# Nanobody side chains against a VRR-NUC domain protein

Charged helices beside a hydrophobic strand pose a mixed chemical problem: a binder must replace the water around polar groups while fitting against nonpolar ones. Such a site lies on the target here, a VRR-NUC domain-containing protein from Rhodobacterales, and the binder is a nanobody. Every structure and every effect of a sequence change is inferred by computation, not measured.

Target (possibly one domain of the protein): MTNKKGNPEADIQRPIVKDLRRLLLPPFYVHHSANEVRAGGEQARRRQAILLGMGIHTGFSDLLVAQRLPIWERPLLLYMEVKTETGCLTPAEIEFRDLVELMGWPFVIVRSSVDALEAVTAHGFATRMKRAL

Starting nanobody: QVQLVESGGGSVQPGESLRLSCQASGRISSFKAMAWYRQAPGKQRELVARIKSDGILEYGDSAWGRFTISRDNTRNTVYLQMTSLNVEDTAVYYCNGLLPDPRHPTTYEVYWGRGTQVTVSS

Here is the predicted structure of the unmutated complex.
Amino acid sequence: MTNKKGNPEADIQRPIVKDLRRLLLPPFYVHHSANEVRAGGEQARRRQAILLGMGIHTGFSDLLVAQRLPIWERPLLLYMEVKTETGCLTPAEIEFRDLVELMGWPFVIVRSSVDALEAVTAHGFATRMKRAL
Amino acid sequence: QVQLVESGGGSVQPGESLRLSCQASGRISSFKAMAWYRQAPGKQRELVARIKSDGILEYGDSAWGRFTISRDNTRNTVYLQMTSLNVEDTAVYYCNGLLPDPRHPTTYEVYWGRGTQVTVSS
């Protein structure tokens, strides 16, 4: 496979998932929402209709990151959308982001593994990385 | 769209000091976090220092005790004061910010500057 019709967001997302799983202190999870439908004719539309009937939200963020150390009163959640350098939110993703923000949960756009690590750290997630005062 | 521009890099001798500046095109007073990272040749980019919106400061192992991050909201600038520099501090230093999207001020994005070179040699 030489790259012509690859999924460049997937190439960004895989390292993010790997690094988050390596560095977050348990208990945590990193969940990928399989909410995208590949472009393509009648089969793609039929699969999308089935998934919509099962309750998928097409704008759900690519990743949901959750963590709760035993001494924390409440868990941390972070909705994380993965984009290429020039990628923009689709209308469905904008609708979803607006809902998440109304509920008071954080939503972040990331374009690399370092972005994802900065985002979880800045939102208070606990990692194996050493902390300064 | 936010732009971050670093300045203050240069060549110095071991033991000397430098102050790096990062000027943002948007208001940094609404940041979630601002940080300095560095990347030496052949190494991965690593955290040097971070300042969070609640005032918490965090330092990477390489910076502990020698570097200080600070901000000046009136100049829309974050600083990294580096002292007691040694050869291992030679790297490109990058400004980083977790800042609101100007069009959607409750959504945060991660922004990077282009970097400024720091070279420590005897």
């Amino acid at each position: 496979m030489t790259n012509k019709k690859g999924n460049p967001e997937a190439d960004i997302q895989r390292p993010i998932v790997k690094d988050l799983r390596r560095l977050l202190l348990p208990p945590f999870y990193v969940h990928h929402s399989a909410n995208e439908v590949r472009a393509g004719g009648e089969q793609a539309r039929r699969r999308q209709a089935i998934l919509l009937g099962m309750g998928i939200h097409t704008g759900f963020s690519d990743l949901l990151v959750a963590q709760r150390l035993p001494i924390w009163e409440r868990p941390l959640l972070l909705y994380m959308e993965v984009k290429t350098e020039t990628g923009c939110l689709t209308p469905a993703e904008i609708e979803f982001r607006d809902l998440v923000e109304l509920m008071g949960w954080p939503f972040v756009i990331v374009r690399s593994s370092v972005d994802a690590l900065e985002a979880v750290t800045a939102h208070g997630f606990a990692t194996r990385m050493k902390r300064a005062l | 769209q936010v732009q971050l521009v670093e300045s203050g890099g240069g060549s110095v001798q071991p033991g000397e000091s430098l102050r790096l500046s990062c000027q943002a095109s948007g208001r940094i007073s609404s940041f979630k976090a601002m940080a300095w990272y560095r990347q030496a040749p052949g190494k991965q980019r690593e955290l040097v220092a971070r300042i969070k919106s609640d005032g918490i400061l965090e330092y990477g192992d390489s910076a502990w005790g020698r570097f200080t991050i600070s901000r000046d909201n009136t100049r829309n600038t974050v600083y990294l004061q580096m002292t007691s520099l040694n050869v291992e501090d030679t790297a490109v230093y990058y400004c980083n910010g977790l800042l609101p999207d100007p069009r959607h001020p409750t959504t945060y994005e991660v922004y990077w500057g282009r970097g400024t070179q720091v070279t420590v040699s005897s």

Numbering runs sequentially along each chain, not by an antibody scheme. At the start, the binder's CDR3 loop lies along the target's strand at Ile109, while its CDR2 loop and framework meet the target's helix around Glu118 and the tail beyond. All replacements are in the binder, and each design is made from and compared with the template, the best design so far.

## CDR3 along the strand and helices

Q: What happens on changing glutamate 109 to glycine in CDR3?

A: Predicted binding is about the same. The glutamate rests on the target's Ile109 and forms a salt bridge with its Arg111, whereas glycine only grazes the target's Val108 and Ile109. The bridge seems to add little, perhaps because water solvates both charges nearly as well. The template keeps glutamate.

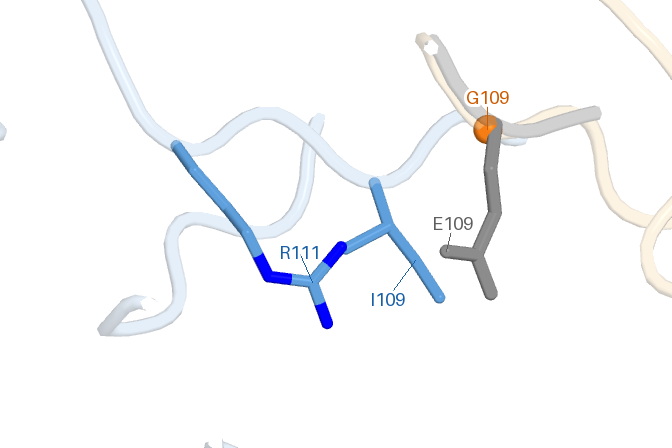
Glutamate 109 to glycine, with the old side chain in gray, the new in orange and the target's Ile109 and Arg111 in blue. Throughout, dashed lines are the polar contacts of just the one model drawn; a bond that most other predictions lack is treated as absent in the text.

Q: What about the next position, valine 110 to alanine?

A: This design is predicted to bind more tightly. Both side chains sit against the target's Asp115, but new contacts appear elsewhere. The binder's Lys32 reaches the target's Ala122, its Leu98 meets the target's Ala119, and its Lys52 hydrogen-bonds to the backbone of the target's Thr121. Trimming the branched valine may let the binder settle closer to the helix. Ala110 enters the template.

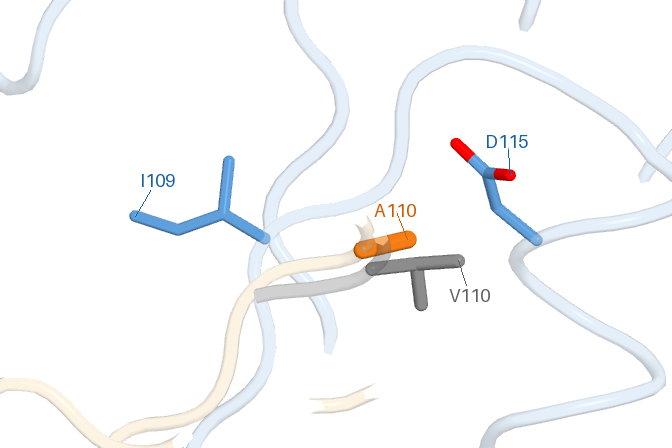
Valine 110 to alanine, beside the target's Ile109 and Asp115.

Q: How does histidine 104 to arginine, earlier in CDR3, affect the design?

A: The predicted effect is strongly negative. Histidine lies against the target's Arg97 and Glu101 and hydrogen-bonds to the latter. Arginine could in principle pair with that glutamate, yet the design has no reliable docked structure. The spot may need the compact shape of histidine's ring. Histidine stays.

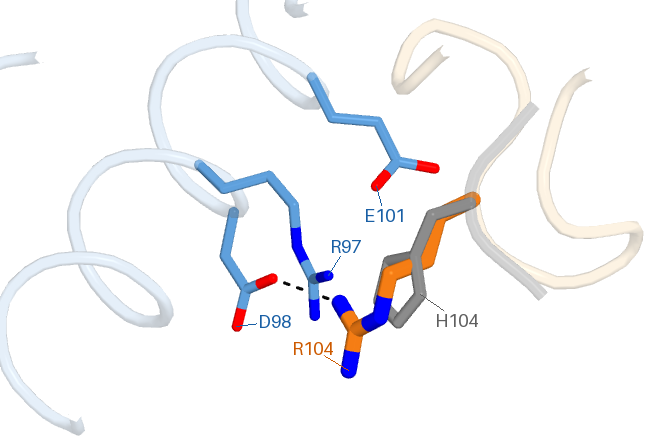
Histidine 104 to arginine, near the target's Arg97, Asp98 and Glu101.

## CDR2 by the helix end and tail

Q: What follows from lysine 52 to leucine?

A: The replacement is expected to hurt badly, and the binder's placement becomes uncertain. Lysine touches the target's Ala122 and donates a hydrogen bond to the backbone of its Thr121. Carbonyls near the end of a helix often welcome a positive donor, a role that leucine's hydrocarbon side chain cannot fill. That loss is a plausible cause, and the template retains lysine.

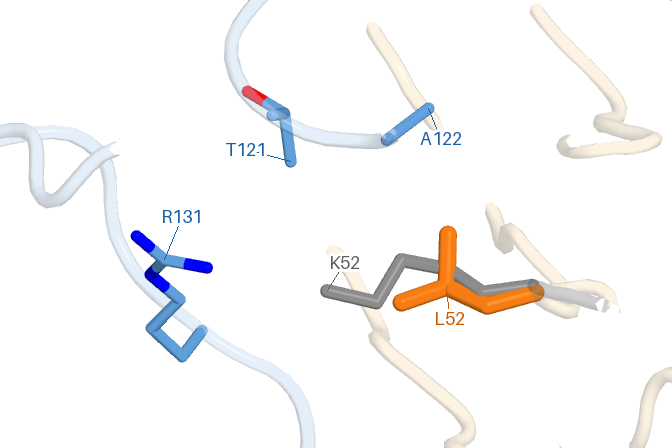
Lysine 52 to leucine, overlaid on the template's pose with the target's Thr121, Ala122 and Arg131.

Q: And tyrosine 59 to leucine?

A: Much weaker binding is predicted, with no trustworthy arrangement of the two chains. Tyrosine leans on Ala132 in the target's tail. Leucine is hydrophobic but lacks the flat ring and hydroxyl. One small contact hardly explains so large a drop, so tyrosine, which is kept, may also support the nanobody's own structure.

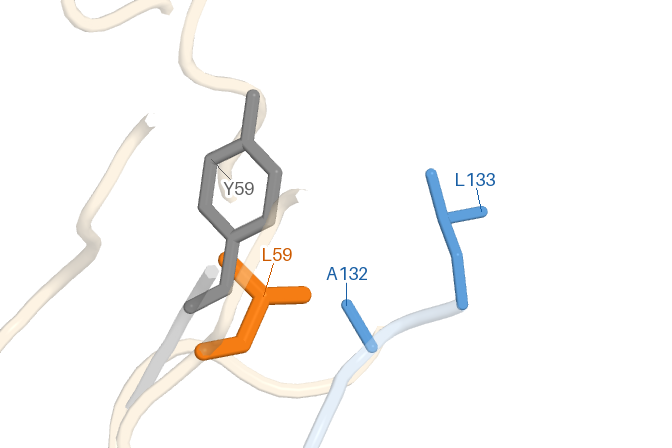
Tyrosine 59 to leucine, next to the target's Ala132 and Leu133.

Q: What is the effect of leucine 57 to proline?

A: It is predicted to be sharply negative. Leucine has no lasting contact with the target, so lost contacts do not explain why the design fails to dock convincingly. Proline restricts the backbone and removes an amide hydrogen, which could distort CDR2 and displace its interacting residues. The template is unchanged.

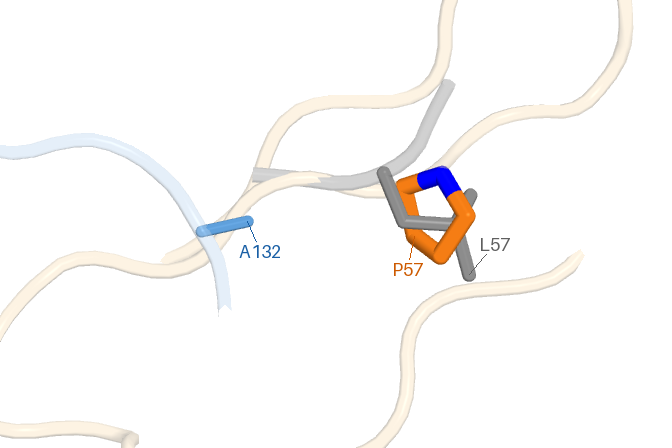
Leucine 57 to proline, overlaid on the template's pose with the target's Ala132.

## Across the CDR loops and their bases

Q: How does CDR3 respond to tyrosine 108 to valine together with glutamate 109 to tyrosine?

A: The design is predicted to bind far more weakly and is set aside, with no dependable pose. Tyr108 pairs its backbone with the target's Phe107 and Ile109, as in a β-sheet, and lies against the target's Val108 and His123. Valine can make backbone bonds but covers less surface. The new tyrosine at 109 gives up the salt bridge to the target's Arg111 and adds bulk. Glycine is tolerated there, so the bridge alone is an unlikely cause, but either replacement could be responsible.

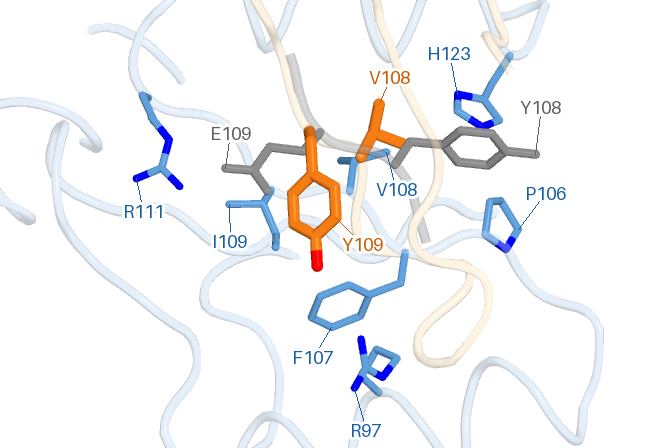
Tyrosine 108 to valine and glutamate 109 to tyrosine, overlaid on the template's pose with the target's Phe107, Val108, Ile109, Arg111 and His123.

Q: What comes of leucine 57 to asparagine with histidine 104 to tryptophan?

A: The pair is expected to hurt greatly, and neither is kept. Leu57 makes no persistent target contact, while His104 fits against the target's Arg97 and Glu101. Tryptophan retains a ring and a hydrogen-bond donor but may be too large. With no credible complex to inspect, its share cannot be separated from that of asparagine.

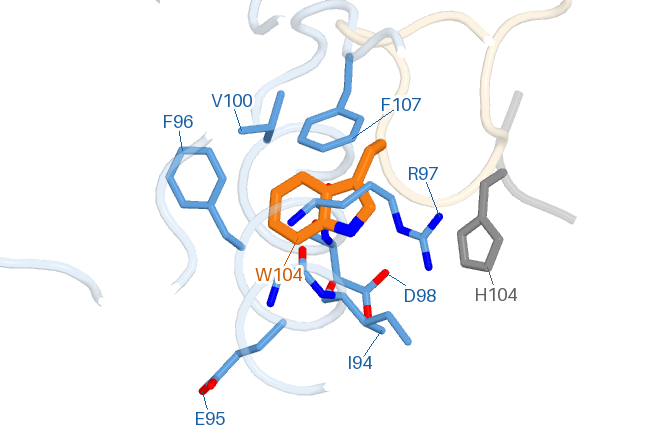
Histidine 104 to tryptophan, overlaid on the template's pose near the target's Ile94, Arg97, Asp98 and Val100.

Q: What about leucine 98 to tyrosine with tyrosine 108 to arginine, both in CDR3?

A: The predicted effect is heavily negative, and the docking is unresolved. Leu98 rests on the target's small Ala119, where a tyrosine may find too little room. Arginine at 108 trades the aromatic surface by the target's Val108 and His123 for a flexible, charged chain. Either could disrupt packing, and the template takes neither.

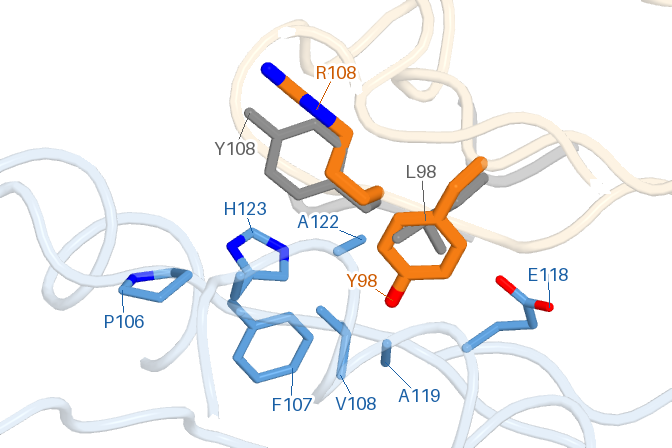
Leucine 98 to tyrosine and tyrosine 108 to arginine, among the target's Val108, Ala119, Ala122 and His123.

Q: How does histidine 104 to lysine compare with the template?

A: It is predicted to bind much more weakly, without a well-defined pose. Like arginine, lysine offers a positive charge to the target's Glu101, but the target's Arg97 is also close by. Opposite charge is evidently not enough, and histidine's particular fit against both residues may matter more. His104 remains.

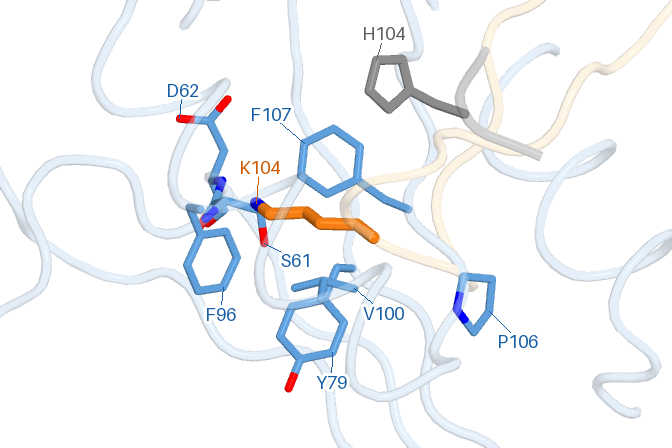
Histidine 104 to lysine, overlaid on the template's pose with the target's Phe96, Val100, Pro106 and Phe107.

Q: What results from leucine 57 to threonine in CDR2 with proline 102 to glutamate in CDR3?

A: Tighter binding is predicted. Neither position holds a steady contact with the target before or after, so contacts do not account for the gain. Threonine's branching favors an extended backbone, and glutamate allows conformations that proline forbids, so the loops may sit more comfortably. Neither replacement can be credited alone, and both join Ala110 in the template.

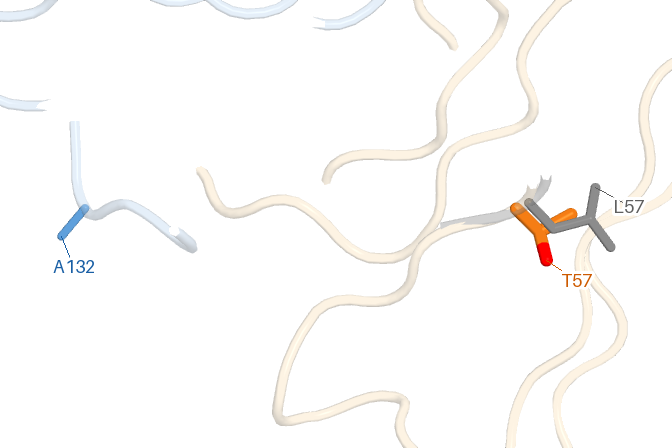
Leucine 57 to threonine, with the target's Ala132.

Q: How does lysine 32 to serine in CDR1 fare alongside histidine 104 to tyrosine?

A: Together they are expected to hurt severely, leaving no reliable docking. Lysine's long chain lies across the target's Ala122 and His123, which serine probably cannot reach. Tyrosine is longer than histidine and moves the hydrogen-bonding group that meets the target's Glu101. The cause could be either or both, and the pair is dropped.

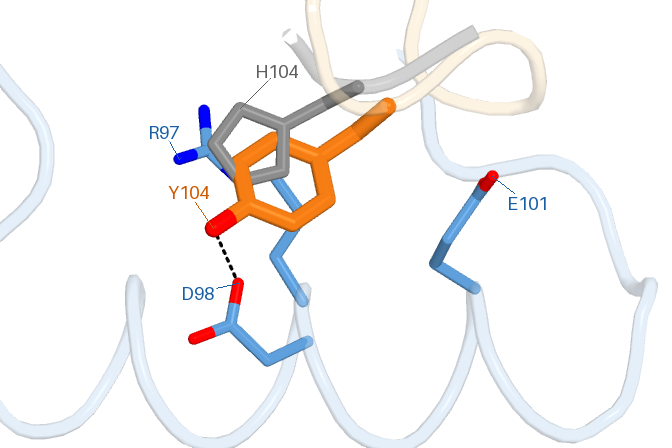
Histidine 104 to tyrosine, by the target's Arg97, Asp98 and Glu101.

Q: What happens with asparagine 96 to serine, at the base of CDR3, plus tyrosine 108 to asparagine?

A: Predicted binding is far weaker, the pose is uncertain and the template stands. Asn96 only brushes the target's Asp115 and Glu118, and serine is shorter still. Asparagine at 108 lacks the ring that covers the target's Val108 and His123. Every design without Tyr108 so far suffers, which suggests that the ring matters, although each carries a second replacement.

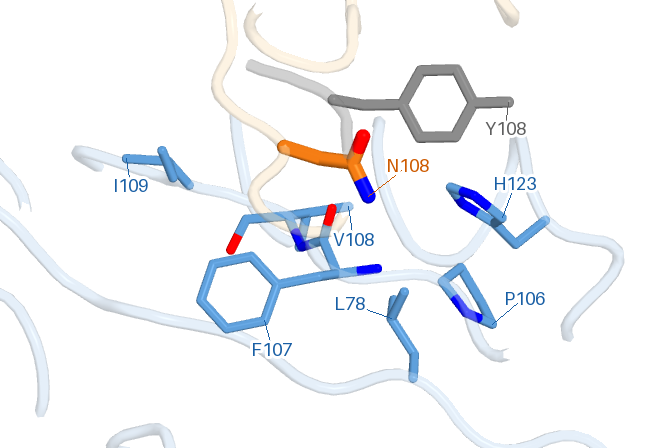
Tyrosine 108 to asparagine, overlaid on the template's pose with the target's Phe107, Val108, Ile109 and His123.

Q: What of arginine 50 to glycine in CDR2 with threonine 106 to isoleucine in CDR3?

A: This combination has a large negative predicted effect and yields no convincing complex. Glycine erases a salt bridge to the target's Glu118 and packing against its Thr121. Thr106 bonds to the target's Phe107 through the backbone, which isoleucine could also do, though with more bulk and no hydroxyl. The arginine looks the likelier loss, but it is not tested alone. Both original residues stay.

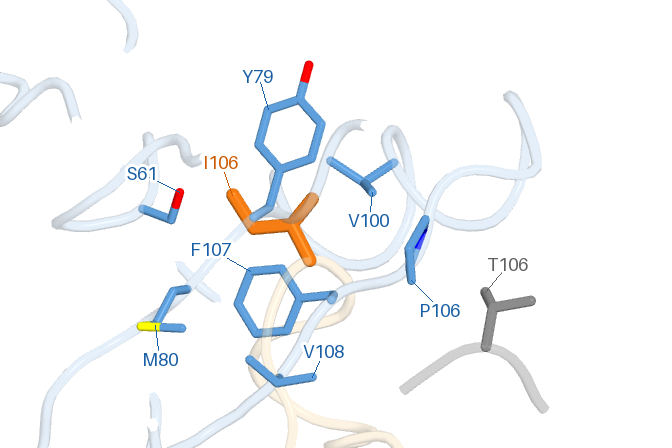
Threonine 106 to isoleucine, overlaid on the template's pose near the target's Val100, Pro106, Phe107 and Val108.

Q: What does histidine 104 to arginine do in the template that carries Thr57 and Glu102?

A: Again the design is predicted to bind much more weakly and cannot be placed with confidence. Histidine still packs against the target's Arg97 and hydrogen-bonds to its Glu101. The nearby change at binder position 102 does not appear to make room for arginine, so histidine is retained.

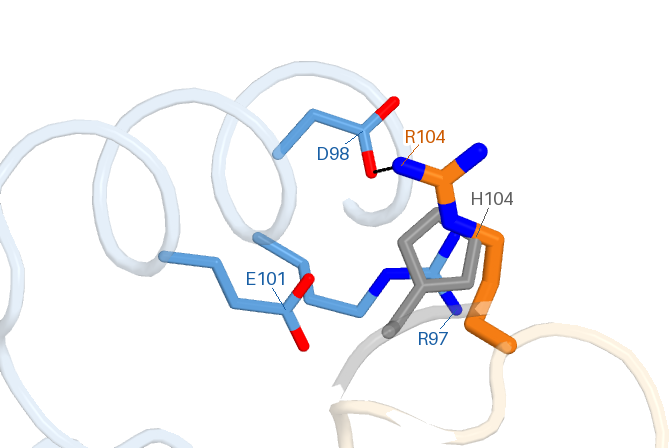
Histidine 104 to arginine, with the target's Arg97, Asp98 and Glu101.

## Facing the acidic helix and its end

Q: What is the outcome of asparagine 96 to histidine?

A: The replacement is expected to help. Where asparagine merely skims the target's Asp115 and Glu118, histidine hydrogen-bonds to Asp115 and rests against Glu118. Its ring reaches farther and can donate to a carboxylate, so it probably fills a gap while satisfying an acidic group. His96 becomes part of the template.

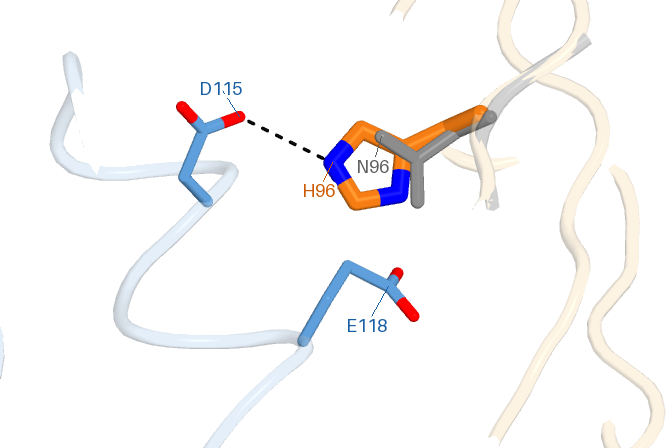
Asparagine 96 to histidine, facing the target's Asp115 and Glu118.

Q: And glutamate 58 to threonine in CDR2?

A: The predicted effect is neutral. In the starting design this glutamate forms a salt bridge with the target's Arg131, but in the template it only grazes the target's Thr121. Threonine makes no sustained contact, so there seems to be little to lose or gain. Glutamate stays.

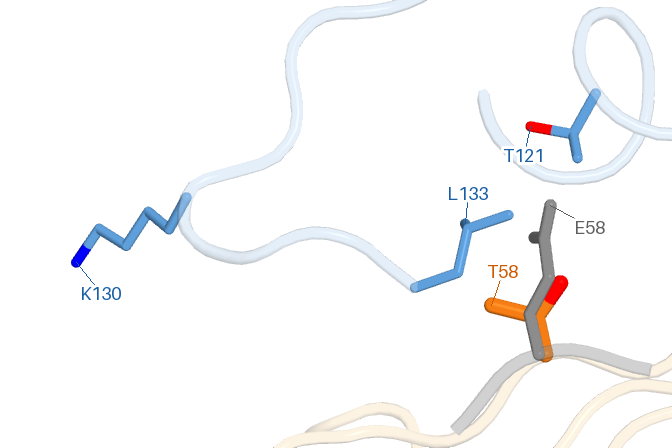
Glutamate 58 to threonine, near the target's Thr121, Lys130 and Leu133.

## The whole interface

The best design carries leucine 57 to threonine, asparagine 96 to histidine, proline 102 to glutamate and valine 110 to alanine. It is predicted to bind much more tightly than the starting nanobody, although confidence in the modelled interface is only moderate.

Final nanobody: QVQLVESGGGSVQPGESLRLSCQASGRISSFKAMAWYRQAPGKQRELVARIKSDGITEYGDSAWGRFTISRDNTRNTVYLQMTSLNVEDTAVYYCHGLLPDERHPTTYEAYWGRGTQVTVSS

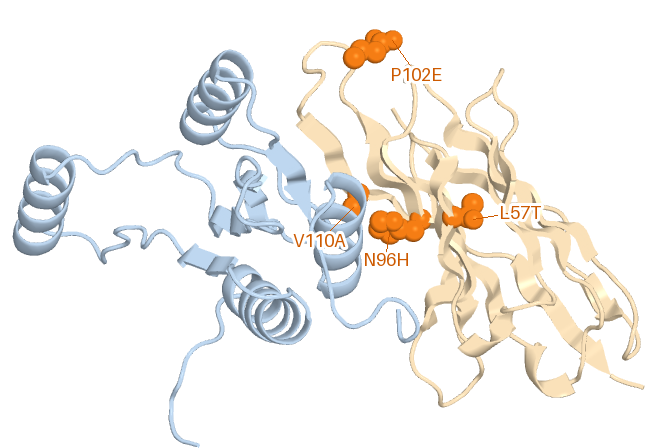
The final complex, with the target in pale blue, the binder in pale orange and side chains that differ from the start as orange spheres.

Along the target's strand, the predictions favor backbone pairing by binder residues 108 and 110, with a small alanine at 110 and probably an aromatic tyrosine at 108. On the acidic helix they favor hydrogen-bond donors that also pack: the binder's His96 and Trp112 for the target's Asp115, and its Tyr37 and Arg50 for the target's Glu118. Tyr37 and Trp112 are never varied, so their roles rest on the modelled structure alone.

Toward the end of that helix, the favored binder keeps Leu98 and Lys32 as packing partners and Lys52 as a donor to the target's backbone. It also keeps His104 against the target's Arg97, and Tyr59, whose role is less clear. Binder positions 58 and 109 each tolerate a smaller, uncharged residue.

The predictions argue against long cations at binder position 104, leucine at 52 or 59 and proline at 57. Larger rings at 104 and the loss of Tyr108 or Arg50 also look risky, though that evidence comes only from paired replacements.